Designing a minibinder against FAD:protein FMN transferase

The target is an FAD:protein FMN transferase from Gammaproteobacteria, an enzyme that attaches flavin to other proteins. The site is a largely hydrophobic helix face beside the exposed edge of a β-strand.

Target sequence: MQGNNLIKDIPDLYVDLSSIAKGFGVDVVADYFEQLGVADYLVEVGGEIRLKGKNVEGVPWRIAIEKPTEDGSRAIQEVIEPGNMAVATSGDYRNYFEQDGVRYSHLINPKTGKPIANHVVSVTVLNPSCMTADALATAFSVMGEEKAIALANKEKLAVLLIVKTEQGFKEYPSDVFVPYMKQK

Starting binder, 68 residues: QKYTKKEFPEKILKNLKKILENNDGLIDLILDNPVYAYIDEDFNIYIYIKKDDKLYAFSASPDKLFLQ

Computed backbone of the complex, before any changes:
Amino acid sequence: MQGNNLIKDIPDLYVDLSSIAKGFGVDVVADYFEQLGVADYLVEVGGEIRLKGKNVEGVPWRIAIEKPTEDGSRAIQEVIEPGNMAVATSGDYRNYFEQDGVRYSHLINPKTGKPIANHVVSVTVLNPSCMTADALATAFSVMGEEKAIALANKEKLAVLLIVKTEQGFKEYPSDVFVPYMKQK
Amino acid sequence: QKYTKKEFPEKILKNLKKILENNDGLIDLILDNPVYAYIDEDFNIYIYIKKDDKLYAFSASPDKLFLQ
């Protein structure tokens, strides 16, 4: 509900149905597993996840939240146990690389030609609906960390933004997200 | 090419039902064991179950069964 209202407030996000199709596909499969009575599952489309119950080790599923490294690989930033929940990530970590030839990315201000000092490299959203989490992750990634966290706290949404700064990567969790980072 | 919300769920569900219909005992496996379901960029559905140190893997492709 609130995620759909947020999407309407950012018109460019409504023209790209592929940006939420992955989360919707996750929910379709997970909902069918629920209809069948499946107790323990992880459903994934393109990094969008919905999970319930326990993994093969008999413990809750764990999700690694990653950040890009200098060489283009990924490092673990956080490991969380979401519970019965969807996890959606919107990340542009490859697009902050500047290779030979200038890429059209948020890393370079197209009006000034100068690097943008901070930029959001990933957004992780937790929500019972993967479609909603997917849409929110996309929306928050274009808002920037200040506006995204203010809105997430107002709406009581679980969101983590990772921002590339001159001092390295910095985490911006919403209030609801903080307990997931401190628990396991 | 874009999919509508109605067409996209129907294609995914059809592939999932196809996996279940074509693999006797798969329903029992997913009810009794943790299941990992992965959907790729071409909307192929992969079902992975690990039981007794064996990996069971099942898959189905969209639209290929409609072209008979």

The binder lays its first helix against the target's helix around F24, V28 and Y32, and pairs its first strand, backbone to backbone, with the target's D40, L42 and E44. Below, residues belong to the binder unless marked as the target's. All structures and outcomes are computed predictions, untested by experiment.

Each round alters the parent sequence, the best design so far, and changes carry forward only if they improve on it.

If the parent sequence acquires F8W, K17S and I39T, which way does predicted binding move? Downward. In the first helix, W8 trades target A21 for V45, and S17 replaces packing on target Y32 with a hydrogen bond. On the strand, T39 adds a hydrogen bond to the backbone of target G46. The new polar contacts may not repay the nonpolar surface given up.

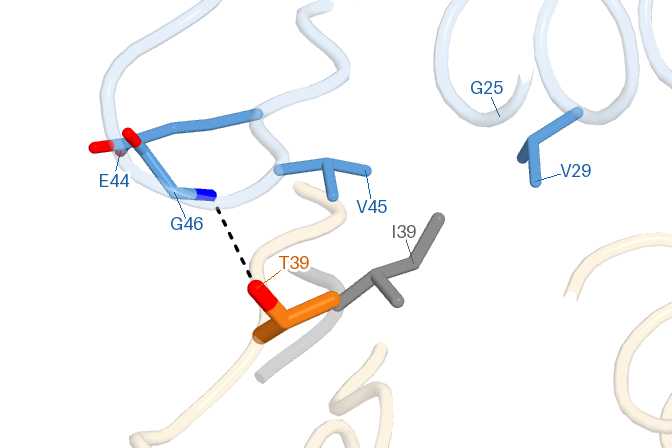
I39T near target E44, V45 and G46, with the old side chain gray, the new one orange and target residues blue. Dashes in these pictures mark polar contacts in a single prediction; some don't hold up in repeat predictions, and the text doesn't count them.

If we swap in L13A, V35T and Y36F, does the modelled binder hold on any differently? Yes, it loses hold. Little A13 no longer reaches target Y32 and only grazes V28. T35 keeps its strand pairing but loses target Y41, while F36 lacks the hydroxyl that bonded to target E44.

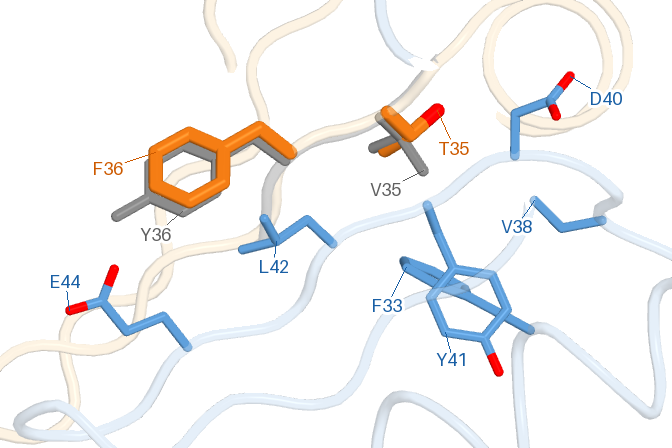
V35T and Y36F beside target F33, Y41, L42 and E44.

Do L16V, L31Y and V35A give better predicted affinity than the parent sequence? No, far poorer. V16 loses target F33. Y31, in the second helix, adds a hydrogen bond to the backbone of target L36. A35 still pairs but leaves target F33 and Y41, suggesting that backbone bonds need side-chain packing to support them.

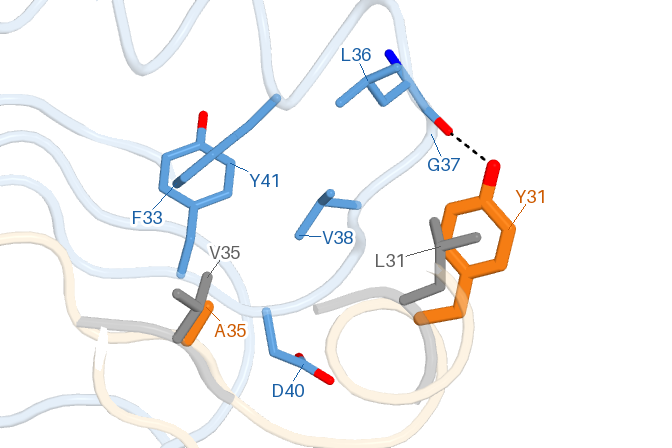
V35A and L31Y with target F33, L36, V38 and Y41.

Is the L16K, P34D and I39V variant predicted to improve on the parent sequence? No, it is a large step backward, with no reliable placement on the target. L16 lay against target V29, Y32 and F33, and loop residue P34 against target D40 and W61, among others. Charges plausibly suit neither spot, though the shortened strand residue 39 may also contribute.

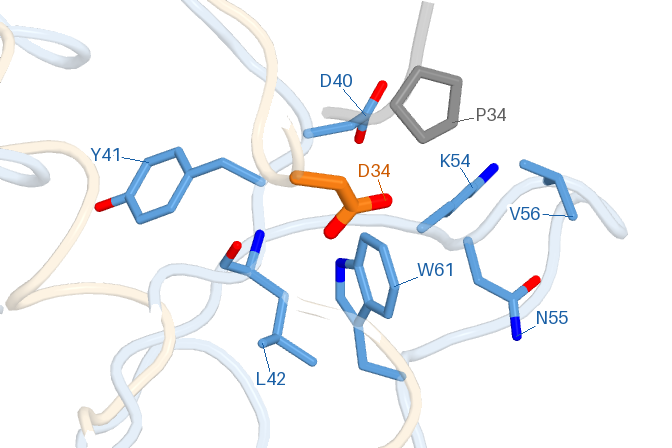
P34D laid onto the earlier design's pose, near target D40, K54 and W61.

Is predicted binding better after K5P, L16V and A37V? Better, yes, and this becomes the parent sequence. P5, in the first helix, moves from target F24 to L17, and V16 keeps only target V29. V37 retains its strand pairing and its packing on target F33 and V43. Valine favors strands and may fill this hydrophobic space better than alanine, but its share of the gain is unknown.

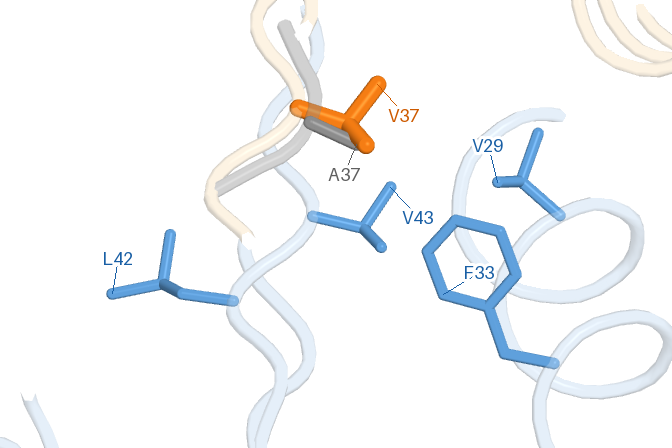
A37V among target V29, F33, L42 and V43.

Do L20R, L31Q and K50P make the modelled binder bind better? No, much worse. R20 gives up the packing leucine made on target Y32, and Q31 exchanges packing on target G37 and V38 for a hydrogen bond to the L36 backbone. P50 still meets target V56, but proline may strain the second strand. The binder shifts, and F8 and P9 lose contacts.

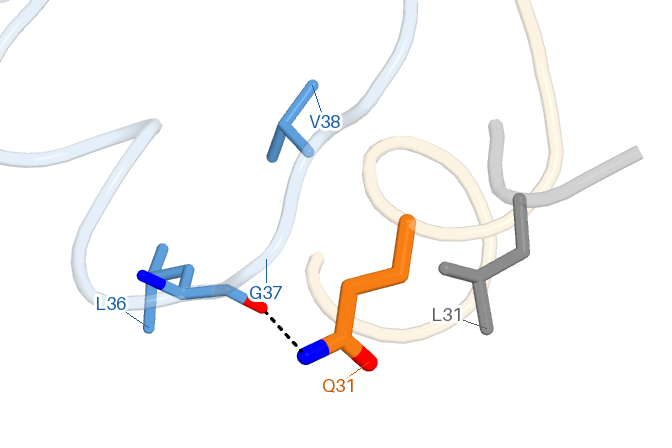
L31Q beside target L36, G37 and V38.

Suppose the parent sequence takes L13M, V37Y and I39A: where does predicted binding go? Sharply downward. M13 keeps leucine's partners, Y37 additionally reaches target V29, and A39 adds a backbone bond to target G46. These contacts do not explain the drop, although V16 loses target V29, hinting that the tyrosine crowds its neighbors.

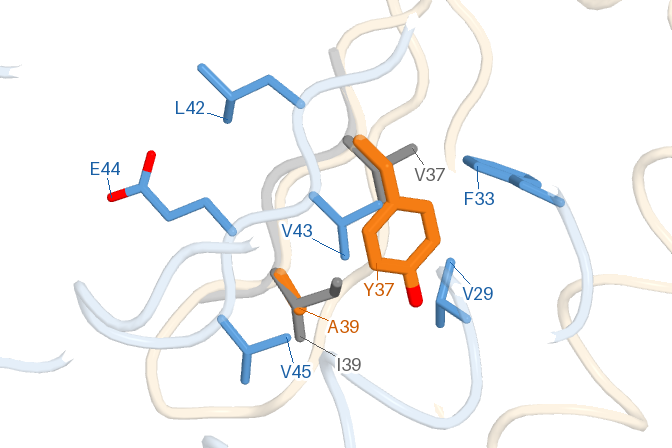
V37Y and I39A with target V29, F33, V43 and V45.

With L13V, L31F and V37S swapped in, does the predicted grip change? Yes, it weakens greatly. V13 loses target V28, F31 adds target L36, and S37 keeps valine's partners but sets a hydroxyl in nonpolar surroundings. The binder shifts, drawing P5 off target L17 and F8 off target A21 and V45.

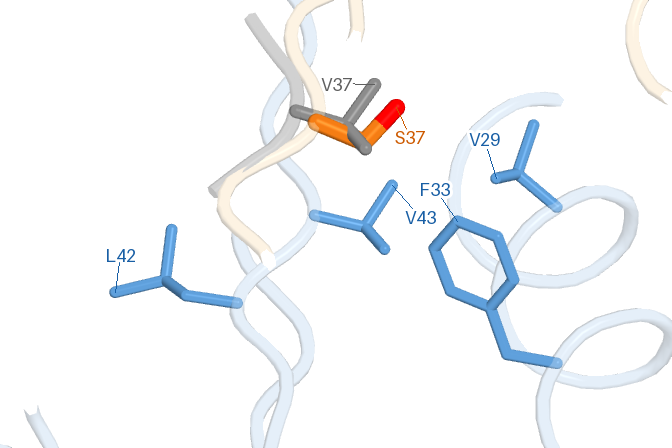
V37S facing target F33 and V43.

Do I12T, I39P and K50H raise the computed affinity? No, it is far poorer. T12 loses isoleucine's faint touch on target V29, while H50 stays on target V56. P39 still packs on target V45, but proline has no amide hydrogen and the backbone bond to target E44 disappears, probably fraying the strand pairing.

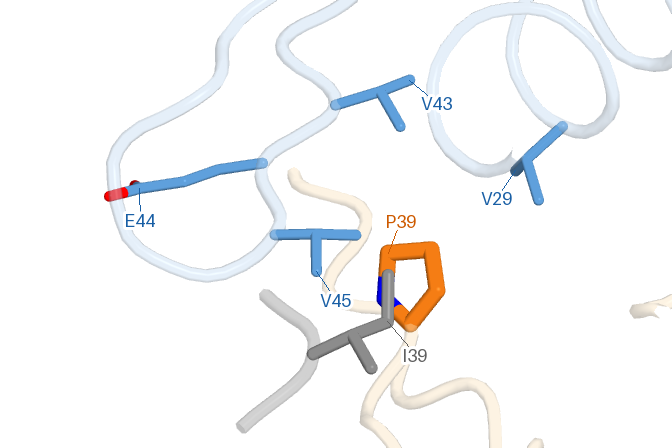
I39P next to target E44 and V45.

Would F8Q, L31S and Y36A be a predicted improvement on the parent sequence? No, roughly equal. Q8 keeps target A21 but loses V45, S31 only brushes target L36 to V38, and A36 gives up the hydrogen bond to target E44 and most contact with L42. These side chains appear less essential than their contacts suggest.

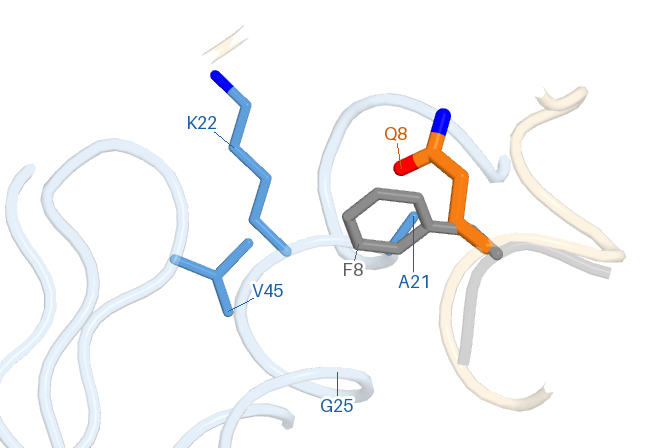
F8Q near target A21, G25 and V45.

Is modelled binding better after T4M, K17L and V37Y? It is far worse, and no dependable complex emerges. T4, in the opening loop, had no lasting contact, and K17 lay on target Y32. Tyrosine at 37 again accompanies a large loss, so its bulk is a reasonable suspect.

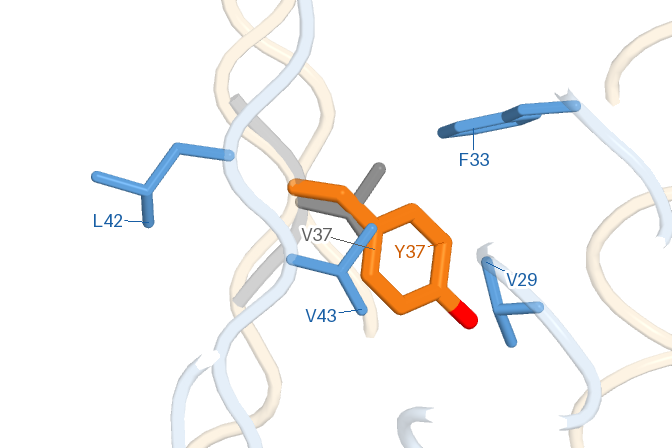
V37Y with target V29, F33 and V43.

Do Y3L, L13H and V35Y help the binder bind in the prediction? No, it fares much worse, and its position becomes uncertain. Y3 had no stable contact to lose. Histidine brings polarity to where L13 met target V28 and Y32, and tyrosine may be too large for the place V35 held against target F33 and Y41.

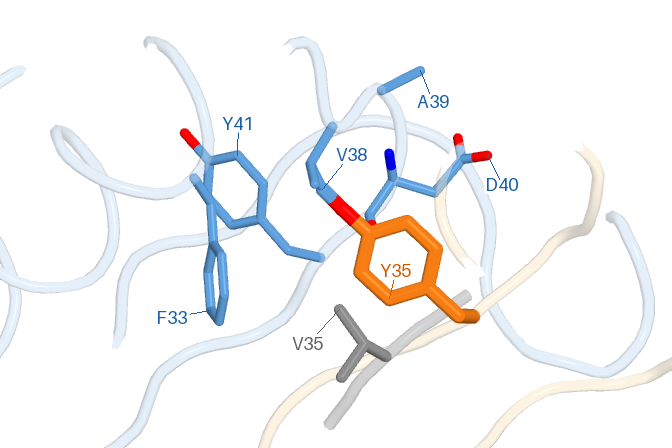
V35Y near target F33, D40 and Y41.

If the parent sequence gains P9G, F43P and K50I, which way does predicted binding move? Upward, making this the new parent sequence. G9 only skims target F24, G25 and V28, where proline packed, while P5 gains target I20 and A21. Removing bulk may let the helix tip settle closer. P43, in a loop, stays out of steady contact, and I50 offers target V56 a nonpolar partner in place of lysine. Any of these could contribute.

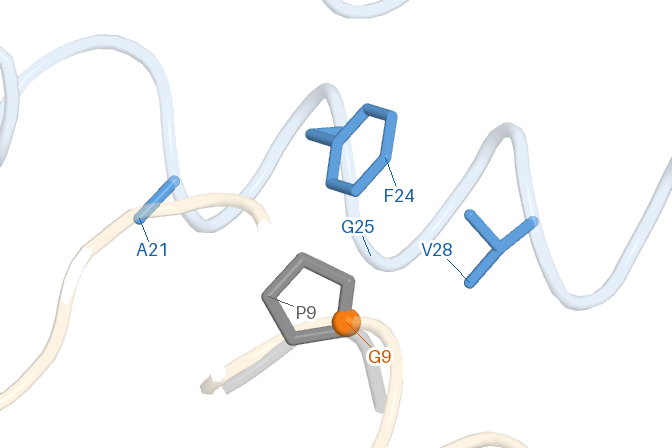
P9G opposite target F24, G25 and V28.

If we swap in K6R, L13F and L31I, does the modelled hold differ? Not really. R6 grazes target F24 as lysine did, and F13 covers target V28 and Y32 as leucine did. I31 retreats to light contact with target L36 to V38, again suggesting that tight packing there is optional.

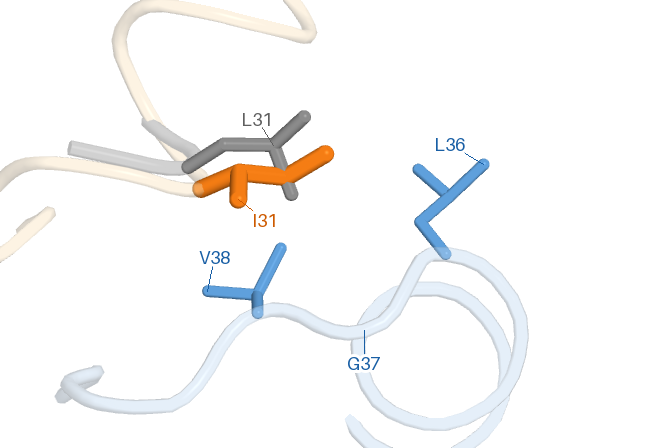
L31I beside target L36, G37 and V38.

Do K17E, Y38F and I39L improve predicted affinity? No, it falls steeply. E17 still lies on target Y32 and strand residue F38 on target E44, but the charge reversal could be unwelcome on this acidic target. L39 keeps target V45 yet loses the backbone bond to G46 that I39 now makes. P5, V16 and I30 also shed contacts.

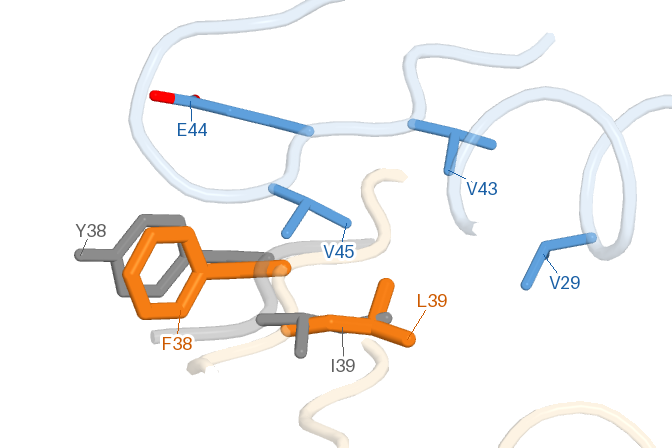
I39L and Y38F with target V43, E44 and V45.

Is the L31N, V37Y and I39L variant expected to beat the parent sequence? No, it is a long way behind, with no trustworthy binding arrangement. Since position 31 tolerated serine, suspicion falls more on the strand, where V37 and I39 fitted against target F33, V43 and V45.

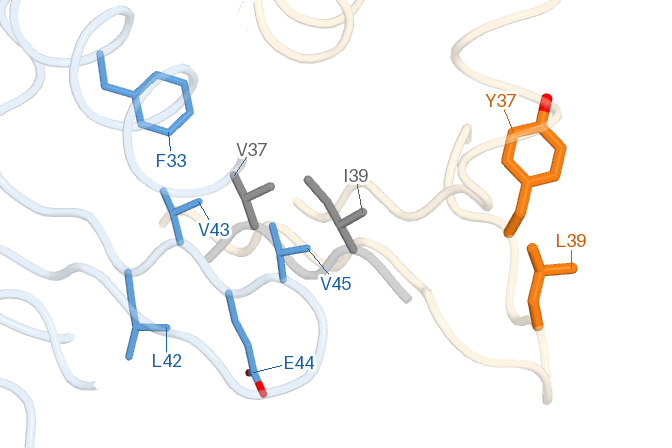
V37Y and I39L laid onto the earlier design's pose, by target F33, V43 and V45.

Is predicted binding better after L20E, Y36F and V37Y? It is much worse, and the binder cannot be placed with confidence. E20 puts a charge where leucine packed on target Y32, and F36 removes the hydroxyl that reached target E44. That bond seemed dispensable earlier, leaving E20 and Y37 the likelier causes.

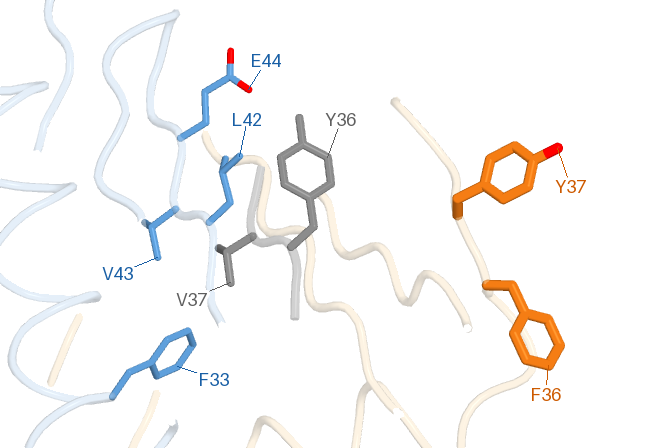
V37Y and Y36F laid onto the earlier design's pose, by target F33, L42 and E44.

The best design overall carries K5P, P9G, L16V, A37V, F43P and K50I. Its predicted binding is far better than the starting binder's, and its interface is modelled with confidence.

Final sequence: QKYTPKEFGEKILKNVKKILENNDGLIDLILDNPVYVYIDEDPNIYIYIIKDDKLYAFSASPDKLFLQ

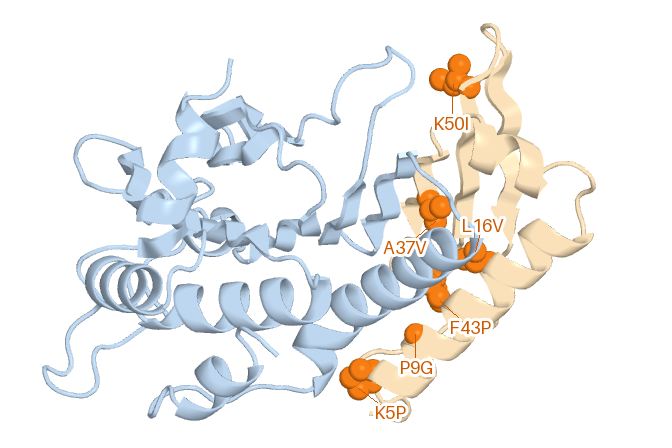
The final complex, with the target pale blue, the binder pale orange and side chains that differ from the start as orange spheres.

Because changes always came together, the lessons for single positions are inferences. The predictions favor a strand paired with target D40, L42, E44 and G46, bearing compact, β-branched hydrophobic side chains: valine at 35 and 37 and isoleucine at 39, against target F33, Y41, V43 and V45. P34 leads into this strand, and isoleucine at 50 suits target V56.

Along the first helix, they favor proline at 5 with glycine at 9, leucine or phenylalanine at 13, valine at 16 and leucine at 20, covering the target's helix from L17 to Y32. Positions 8, 31 and 36 can accept smaller side chains. The predictions argue against tyrosine or serine at 37, replacing V35 or I39 (especially with a proline that interrupts the pairing), charges at 16 or 20, and trading hydrophobic packing for an extra hydrogen bond.